Mutating an antibody against a Streptomyces IPT/TIG domain-containing protein

A glutamate followed by three glycines marks the site on this target, an IPT/TIG domain-containing protein from Streptomyces. The binder is an antibody Fv, numbered sequentially along each chain.

Target sequence: MMTMSLQIDSIDPAQGKQGDQVTLTGTLLRAQALRWGEEEWEEGQWEGGGSKPGEAEIYFTVPEGEGTIQVVAVNGDEQSNAVEFTYV

Starting design: VH: QVQLVQSGAEVKKPGASVKVSCKGSGYTFTRYSIHWVRQAPGQRLEWIGEIDTEDGETKYNQKFKGRVTLTVDISASTAYMELSSLRSEDTAVYYCARDLYSAPWLTAFAIWGQGTLVTVSS VL: DVVMTQSPLSLPVTPGEPASISCRSSQSLLYYEGLHLLNWYLQKPGQSPQLLIYGASFRRSGVPDRFSGSGSGTDFTLKISRVEAEDVGVYYCMQSLQTPLTFGQGTKVEIK

Predicted complex (target, then binder):
Amino acid sequence: MMTMSLQIDSIDPAQGKQGDQVTLTGTLLRAQALRWGEEEWEEGQWEGGGSKPGEAEIYFTVPEGEGTIQVVAVNGDEQSNAVEFTYV
Amino acid sequence: QVQLVQSGAEVKKPGASVKVSCKGSGYTFTRYSIHWVRQAPGQRLEWIGEIDTEDGETKYNQKFKGRVTLTVDISASTAYMELSSLRSEDTAVYYCARDLYSAPWLTAFAIWGQGTLVTVSS
Amino acid sequence: DVVMTQSPLSLPVTPGEPASISCRSSQSLLYYEGLHLLNWYLQKPGQSPQLLIYGASFRRSGVPDRFSGSGSGTDFTLKISRVEAEDVGVYYCMQSLQTPLTFGQGTKVEIK
């Protein structure tokens, strides 16, 4: 049975503004939610994809905000490492 | 919210055609393929085919090849299934469904339309 | 075509007790590094199917943890650790390794 720890390997772009499209790449097949700062996002606020299971992707559009935001993939009590997005 | 909304029920005679629409909302329509699945009364689910919403490429269950045509109207975020030469055994609920992930290697129907009953009366 | 076979086809259950549904495929569903392309769906009475499990064992977001999937190769199992009234309906397995995509016959779960 395949079990893969949640991990974010990259965020691209790592900075931008409201409306920009961001891609997370990593071990993300088991992700059930994305945490954007203090908010936990539900289905529809992010989308999944990728060309291979080991290179899964999460796509989202940057919401209104400011500063530097911690981004984490979540499955129940399990969470990935954090990556940062910075508003410019 | 992410959803697929289908056109209403249809009653057809044998030999006619039916075209069912499936409008997607709340997500990037061209990122995901749309699949079509039917269920005749008391029967298992049966996959009809899929259409890549970005380039219009299709895959069909060979059982339906020659009678089914899948299309998309990207500007309307709507997919269509047309089934021709209808027979009584085509009476079924027809569903559209979207994949969970935008990935060619993983097909898991995360979002389903409400279904469209097509009745073919002899 | 890959043939999917479910057992049992009818499963009366008592609320609070476990339930187990078997799904077998006519060929291995292994795709990549332990990933098996097997899904489980629940179709509640009068509703569209809903995805419960993908990749044989990955629970879809929002699906209660009393549902679990397991198996490999050609043998797969869906378990419900404690059946609730809202779990009634027909459960289908589906393989997505190759076209045409194919479903099992369904297992009707109902309260006895």

All structures and outcomes here are predicted by a model, and none is measured. Each mutant is built on and compared with the reference, the best design so far.

1. What does heavy-chain Tyr101Trp + light-chain Gly34His do, given that the CDR-H3 tyrosine hydrogen-bonds to the target's Leu28 and Leu29 backbone and the CDR-L1 glycine grazes target Met2? The pair is computed to be favorable and becomes the reference. Tryptophan lies against target Leu28, Leu29, Gly48, Gly49 and Ala56, while histidine finds no steady partner. Broader packing may explain the gain, though neither mutation is isolated.

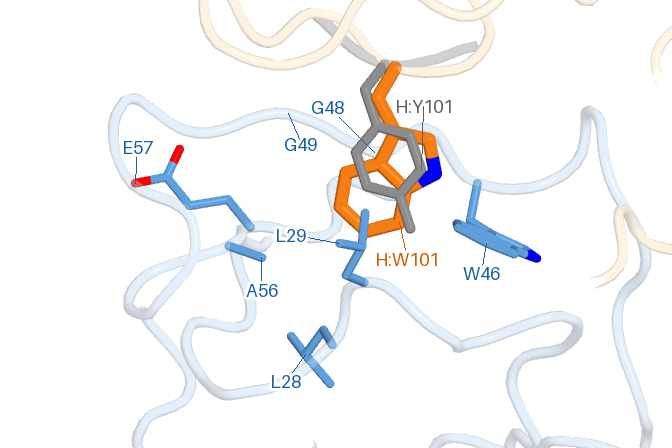
Heavy-chain Tyr101Trp, old side chain gray and new orange, with target Leu28, Leu29, Gly48 and Gly49 in blue. In every panel, a dashed line is a polar contact in that particular model; a bond that most other predictions lack is treated as absent in the text.

2. Can heavy-chain Trp101Phe cover that same leucine and glycine patch? This mutant is a poorer predicted binder. Phenylalanine keeps target Leu29 and Gly48 but loses Leu28, Gly49 and Ala56, probably because a single ring spans too little.

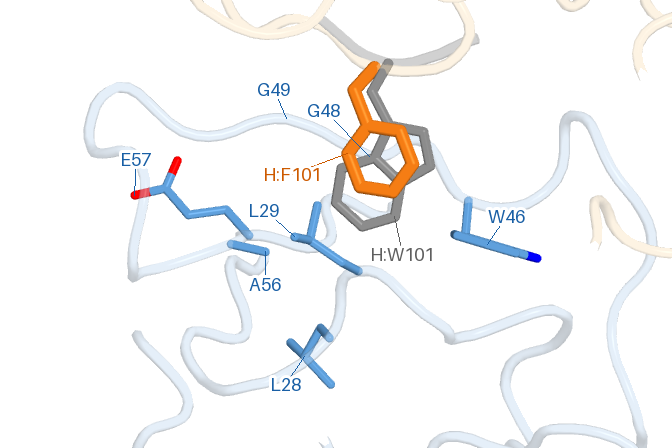
Heavy-chain Trp101Phe beside target Leu28, Leu29 and Ala56.

3. What if heavy-chain Trp101Ser puts a small polar residue on the patch? It is computed to be strongly unfavorable. No reliable binding arrangement emerges, suggesting that the ring anchors the interface.

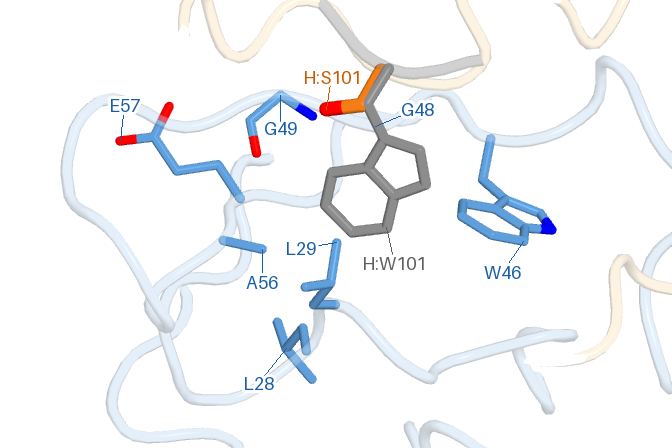
Heavy-chain Trp101Ser with target Leu29, Gly48 and Gly49.

4. How does heavy-chain Tyr32Lys + light-chain His34Leu fare, replacing a CDR-H1 ring resting on target Glu47 and an unengaged histidine? The result is a poorer predicted binder. Lysine hardly reaches Glu47 despite its opposite charge, while leucine meets target Met2 and Pro53. Lost ring packing may be responsible, but the effects are not separated.

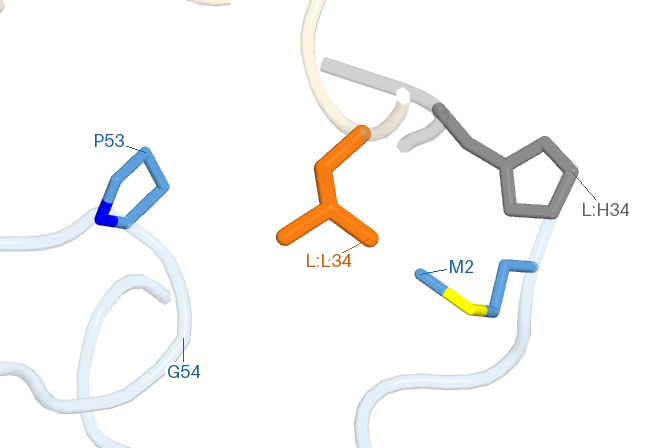
Light-chain His34Leu near target Met2 and Pro53, with the old binder overlaid on the new pose.

5. Heavy-chain Tyr27 in CDR-H1 only brushes target Glu47, so what follows from Tyr27Arg? A far poorer predicted binder results, one that cannot be placed confidently on the target. So faint a contact does not explain this; the tyrosine may support its own loop.

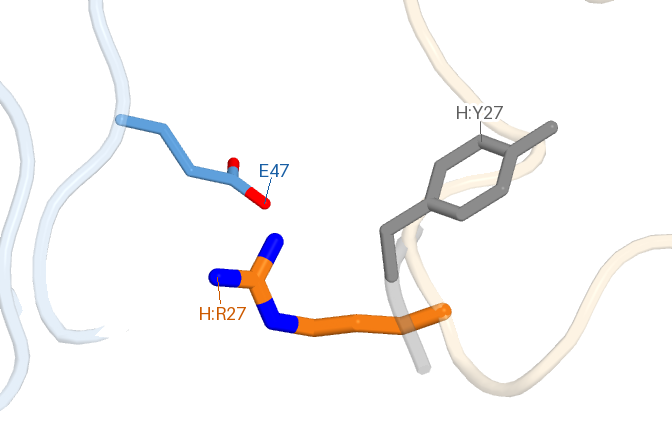
Heavy-chain Tyr27Arg overlaid on the earlier pose, near target Glu47.

6. Does light-chain His34Asp matter, when the histidine has no lasting target contact? The mutation is computed to be favorable and joins the reference. Aspartate hydrogen-bonds to target Thr3, plausibly giving CDR-L1 a hold near the target's N-terminus.

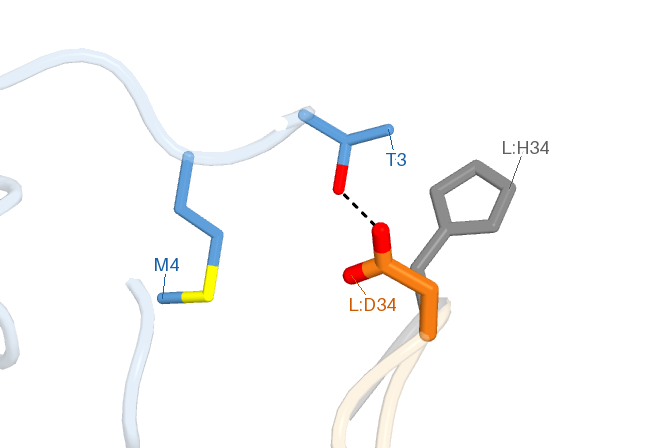
Light-chain His34Asp beside target Thr3 and Met4.

7. What happens when heavy-chain Tyr32Ser removes the ring lying on target Glu47? The change is computed to be strongly unfavorable. Serine makes no stable contact and the binder shifts, moving heavy-chain Trp101 from target Leu28 and Leu29 toward Glu43 and Glu47. The tyrosine seems to keep the interface aligned.

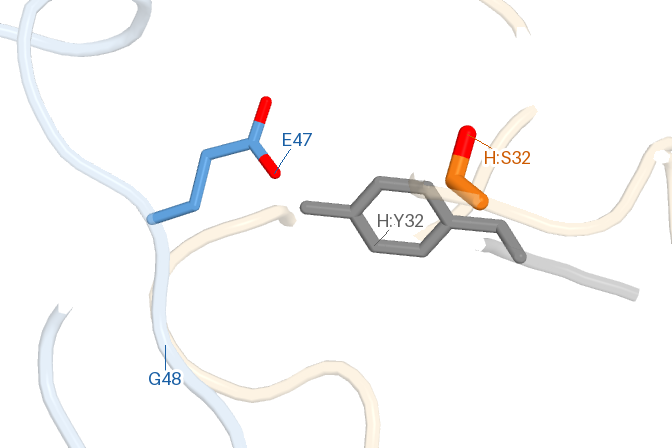
Heavy-chain Tyr32Ser with target Glu47 and Gly48.

8. How does heavy-chain Trp101Gly fare, deleting the side chain that covers the target's leucines and glycines? It gives a much poorer predicted binder. As with serine, no dependable complex is modelled, presumably because the ring's packing is gone.

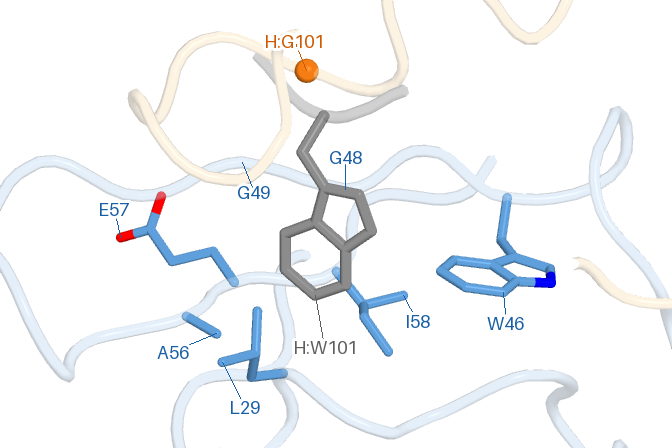
Heavy-chain Trp101Gly with target Leu29, Trp46 and Gly48.

9. What comes of light-chain Ser57Val, at a CDR-L2 position without a steady target partner? Predicted binding is about the same, and the reference stays. Valine only skims target Thr3, and new light-chain contacts, Tyr32 with target Met2 and Phe58 with target Thr3, apparently add little.

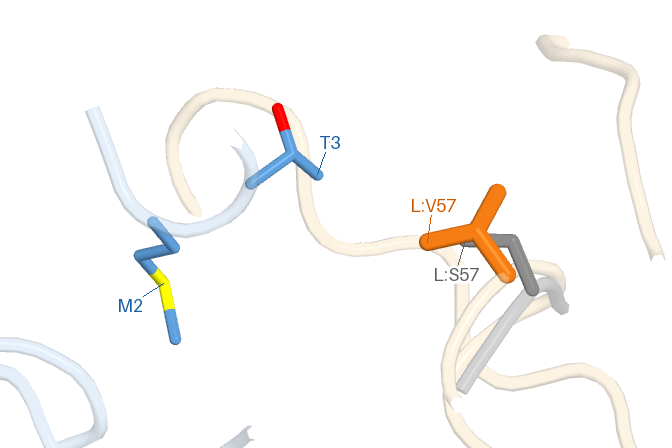
Light-chain Ser57Val near target Met2 and Thr3.

10. With light-chain Asp34 present, how does heavy-chain Trp101Phe suit the leucine and glycine patch? It is again computed to be unfavorable. Heavy-chain Thr28 gains hydrogen bonds to target Glu47, but phenylalanine reaches only target Leu29 and Gly48, so reduced coverage remains the likely cost.

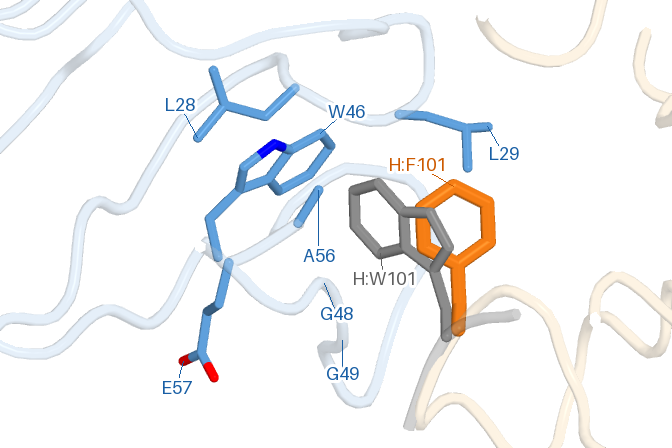
Heavy-chain Trp101Phe beside target Leu29, Gly48 and Ala56.

11. What about heavy-chain Ala103Ser + light-chain Asp34Leu, where the CDR-H3 alanine touches target Gly49 and the aspartate bonds to target Thr3? This better predicted binder becomes the reference. Serine hydrogen-bonds to the target's Gly50 backbone, and leucine rests on target Pro53. Heavy-chain Thr28 and Tyr32 gain hydrogen bonds to target Glu47 and Gly48 respectively, while heavy-chain Trp105 loses its bonds to target Gly50 and Ser51. Both mutations could contribute, as a hydroxyl suits exposed backbone and leucine suits proline's nonpolar ring.

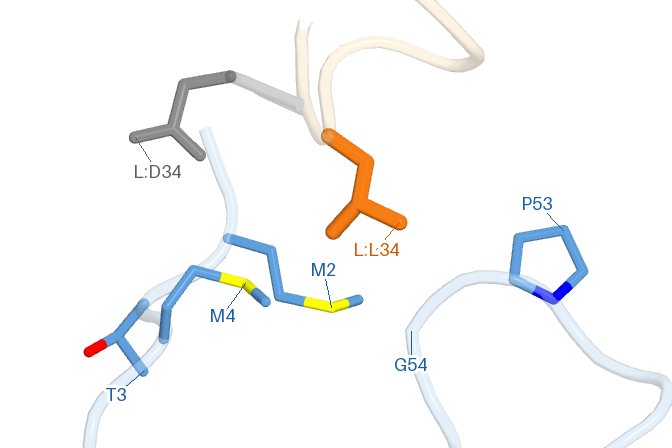
Light-chain Asp34Leu with target Thr3 and Pro53.

12. Heavy-chain Trp105 in CDR-H3 lies against target Leu29, Lys52 and Pro53, so what does Trp105Ala do? It is computed to be roughly neutral and is not kept. Alanine merely grazes target Ser51 and Pro53, suggesting that this tryptophan contributes less than its contacts imply.

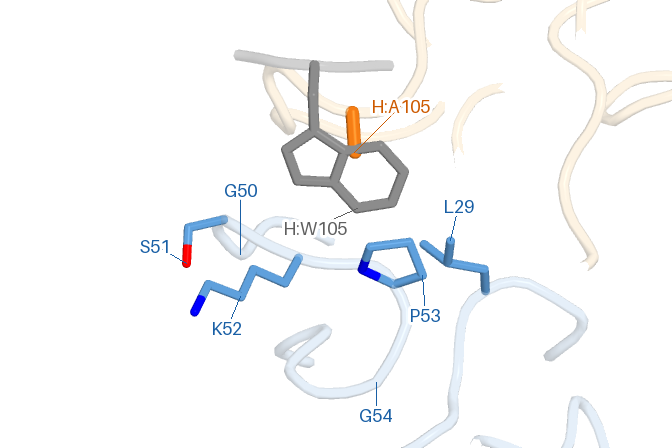
Heavy-chain Trp105Ala with target Leu29, Lys52 and Pro53.

13. What is the effect of heavy-chain Asp99Pro, at a CDR-H3 position with no steady target contact? It is computed to be favorable and is carried forward. Proline has no partner either, but heavy-chain Ser103 gains a hydrogen bond to the target's Gly49 backbone. Proline's rigidity may help shape the loop.

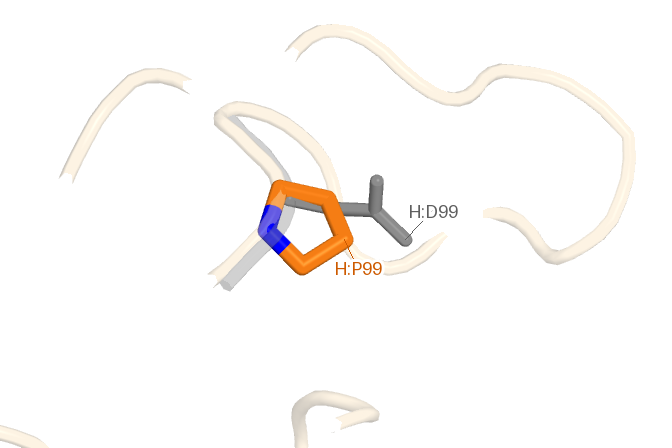
Heavy-chain Asp99Pro, with no target residue close enough to draw.

14. How does heavy-chain Ser102Glu + light-chain Arg60Thr fare, when the serine bonds to the target's Gly48 backbone and the arginine forms a salt bridge with target Glu43? The mutant is a poorer predicted binder. Glutamate pairs through its backbone with target Gly48 and Gly50, but heavy-chain positions 102 and 103 lose their side-chain hydrogen bonds. Threonine gives up the salt bridge and just brushes target Gln32. Either loss could matter.

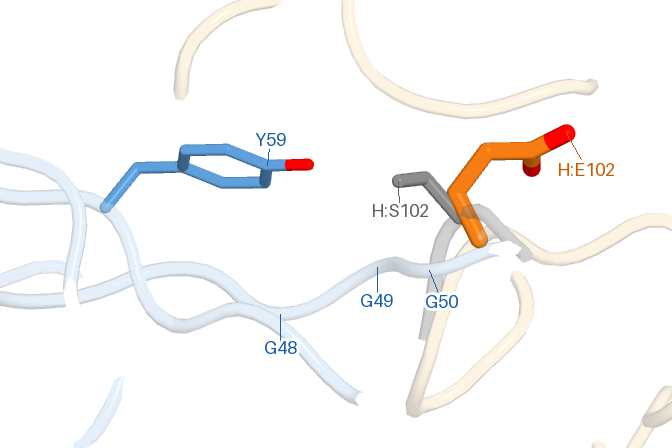
Heavy-chain Ser102Glu near target Gly48, Gly50 and Tyr59.

15. What does heavy-chain Leu100Phe + light-chain Arg59Gln do, with leucine touching target Glu43 and the arginine's backbone bonding to target Gln32? The pair is computed to be unfavorable. Phenylalanine meets target Gln32 and Trp46, glutamine scarcely reaches Gln32, and heavy-chain Tyr32 loses its bond to target Gly48. New contacts apparently fail to offset the losses, and either mutation may be responsible.

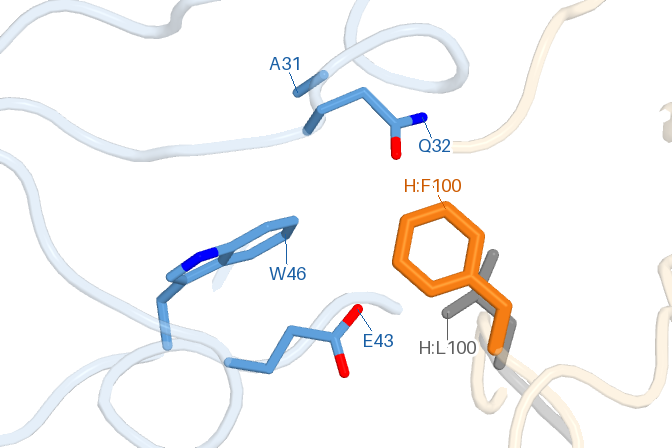
Heavy-chain Leu100Phe among target Gln32, Glu43 and Trp46.

16. Light-chain Ser61 in CDR-L2 sits against target Gln32, so how does Ser61Asn compare? It makes a poorer predicted binder. Asparagine still touches Gln32, while heavy-chain Val2 replaces heavy-chain Leu100 against target Glu43. These contacts offer no clear explanation.

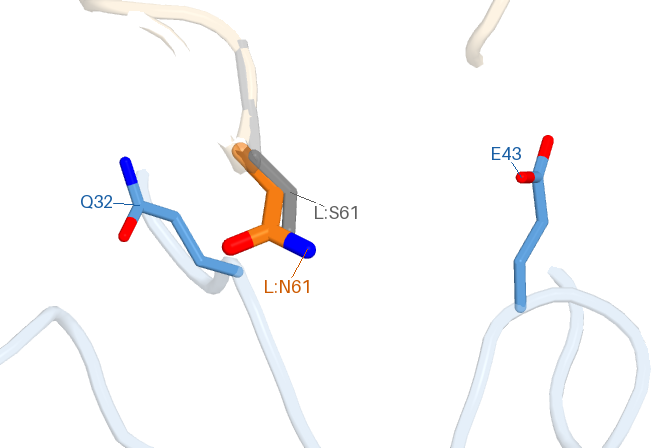
Light-chain Ser61Asn beside target Gln32 and Glu43.

17. What if heavy-chain Ser103Ala removes the hydroxyl bonded to the target's Gly49 and Gly50 backbone? This reversal is computed to be unfavorable. Alanine only skims those glycines, and because the mutation comes alone, it supports a role for the serine's hydrogen bonds.

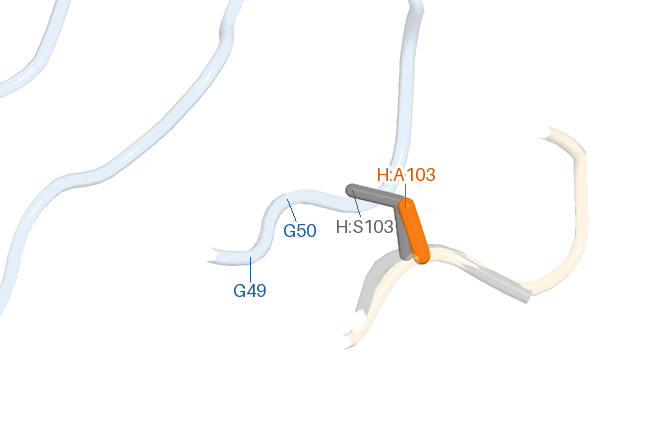
Heavy-chain Ser103Ala with target Gly49 and Gly50.

18. What follows when light-chain Phe58Ser replaces the CDR-L2 ring lying on target Arg30? The mutant is a far poorer predicted binder. Serine hardly reaches the arginine, and new contacts elsewhere with target Leu29 do not compensate. An aromatic face probably suits arginine's long, flat-ended side chain.

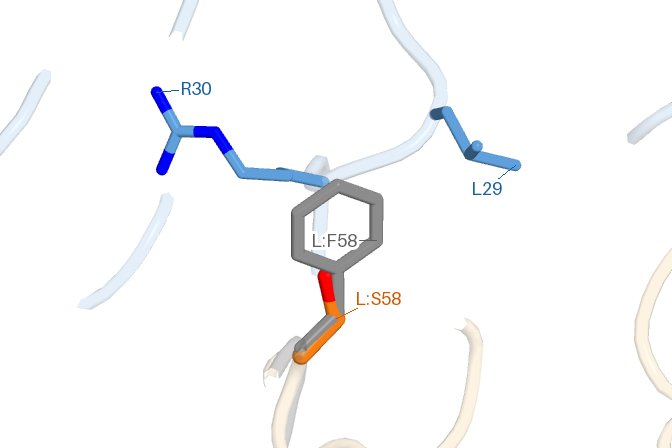
Light-chain Phe58Ser beside target Leu29 and Arg30.

The best design overall is mutant 13, a far better predicted binder than the start, with a confidently modelled interface. It carries heavy-chain Asp99Pro + Tyr101Trp + Ala103Ser and light-chain Gly34Leu.

Final design: VH: QVQLVQSGAEVKKPGASVKVSCKGSGYTFTRYSIHWVRQAPGQRLEWIGEIDTEDGETKYNQKFKGRVTLTVDISASTAYMELSSLRSEDTAVYYCARPLWSSPWLTAFAIWGQGTLVTVSS VL: DVVMTQSPLSLPVTPGEPASISCRSSQSLLYYELLHLLNWYLQKPGQSPQLLIYGASFRRSGVPDRFSGSGSGTDFTLKISRVEAEDVGVYYCMQSLQTPLTFGQGTKVEIK

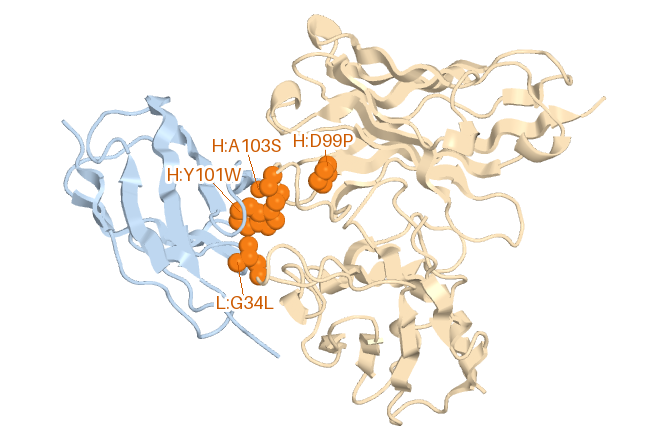
The final complex, target pale blue and binder pale orange, with side chains that differ from the start as orange spheres.

The predictions favor a CDR-H3 fitted to the target's leucines and glycine run: tryptophan at heavy-chain 101 for broad packing, serine at 103 and perhaps 102 for hydrogen bonds to backbone, and proline at 99. They also favor aromatic rings on either side, heavy-chain Tyr32 on target Glu47 and light-chain Phe58 on target Arg30. The best design retains salt bridges from heavy-chain Arg31 to target Glu47 and from light-chain Arg60 to target Glu43, though neither is tested alone.

Light-chain 34 can use aspartate to reach target Thr3 or leucine to reach target Pro53, while heavy-chain 105 tolerates alanine and light-chain 57 valine. The predictions argue against shrinking the rings at heavy-chain 32 and 101 or light-chain 58, placing asparagine at light-chain 61, or trading CDR-H1 tyrosines for positive charges merely because a target glutamate is near.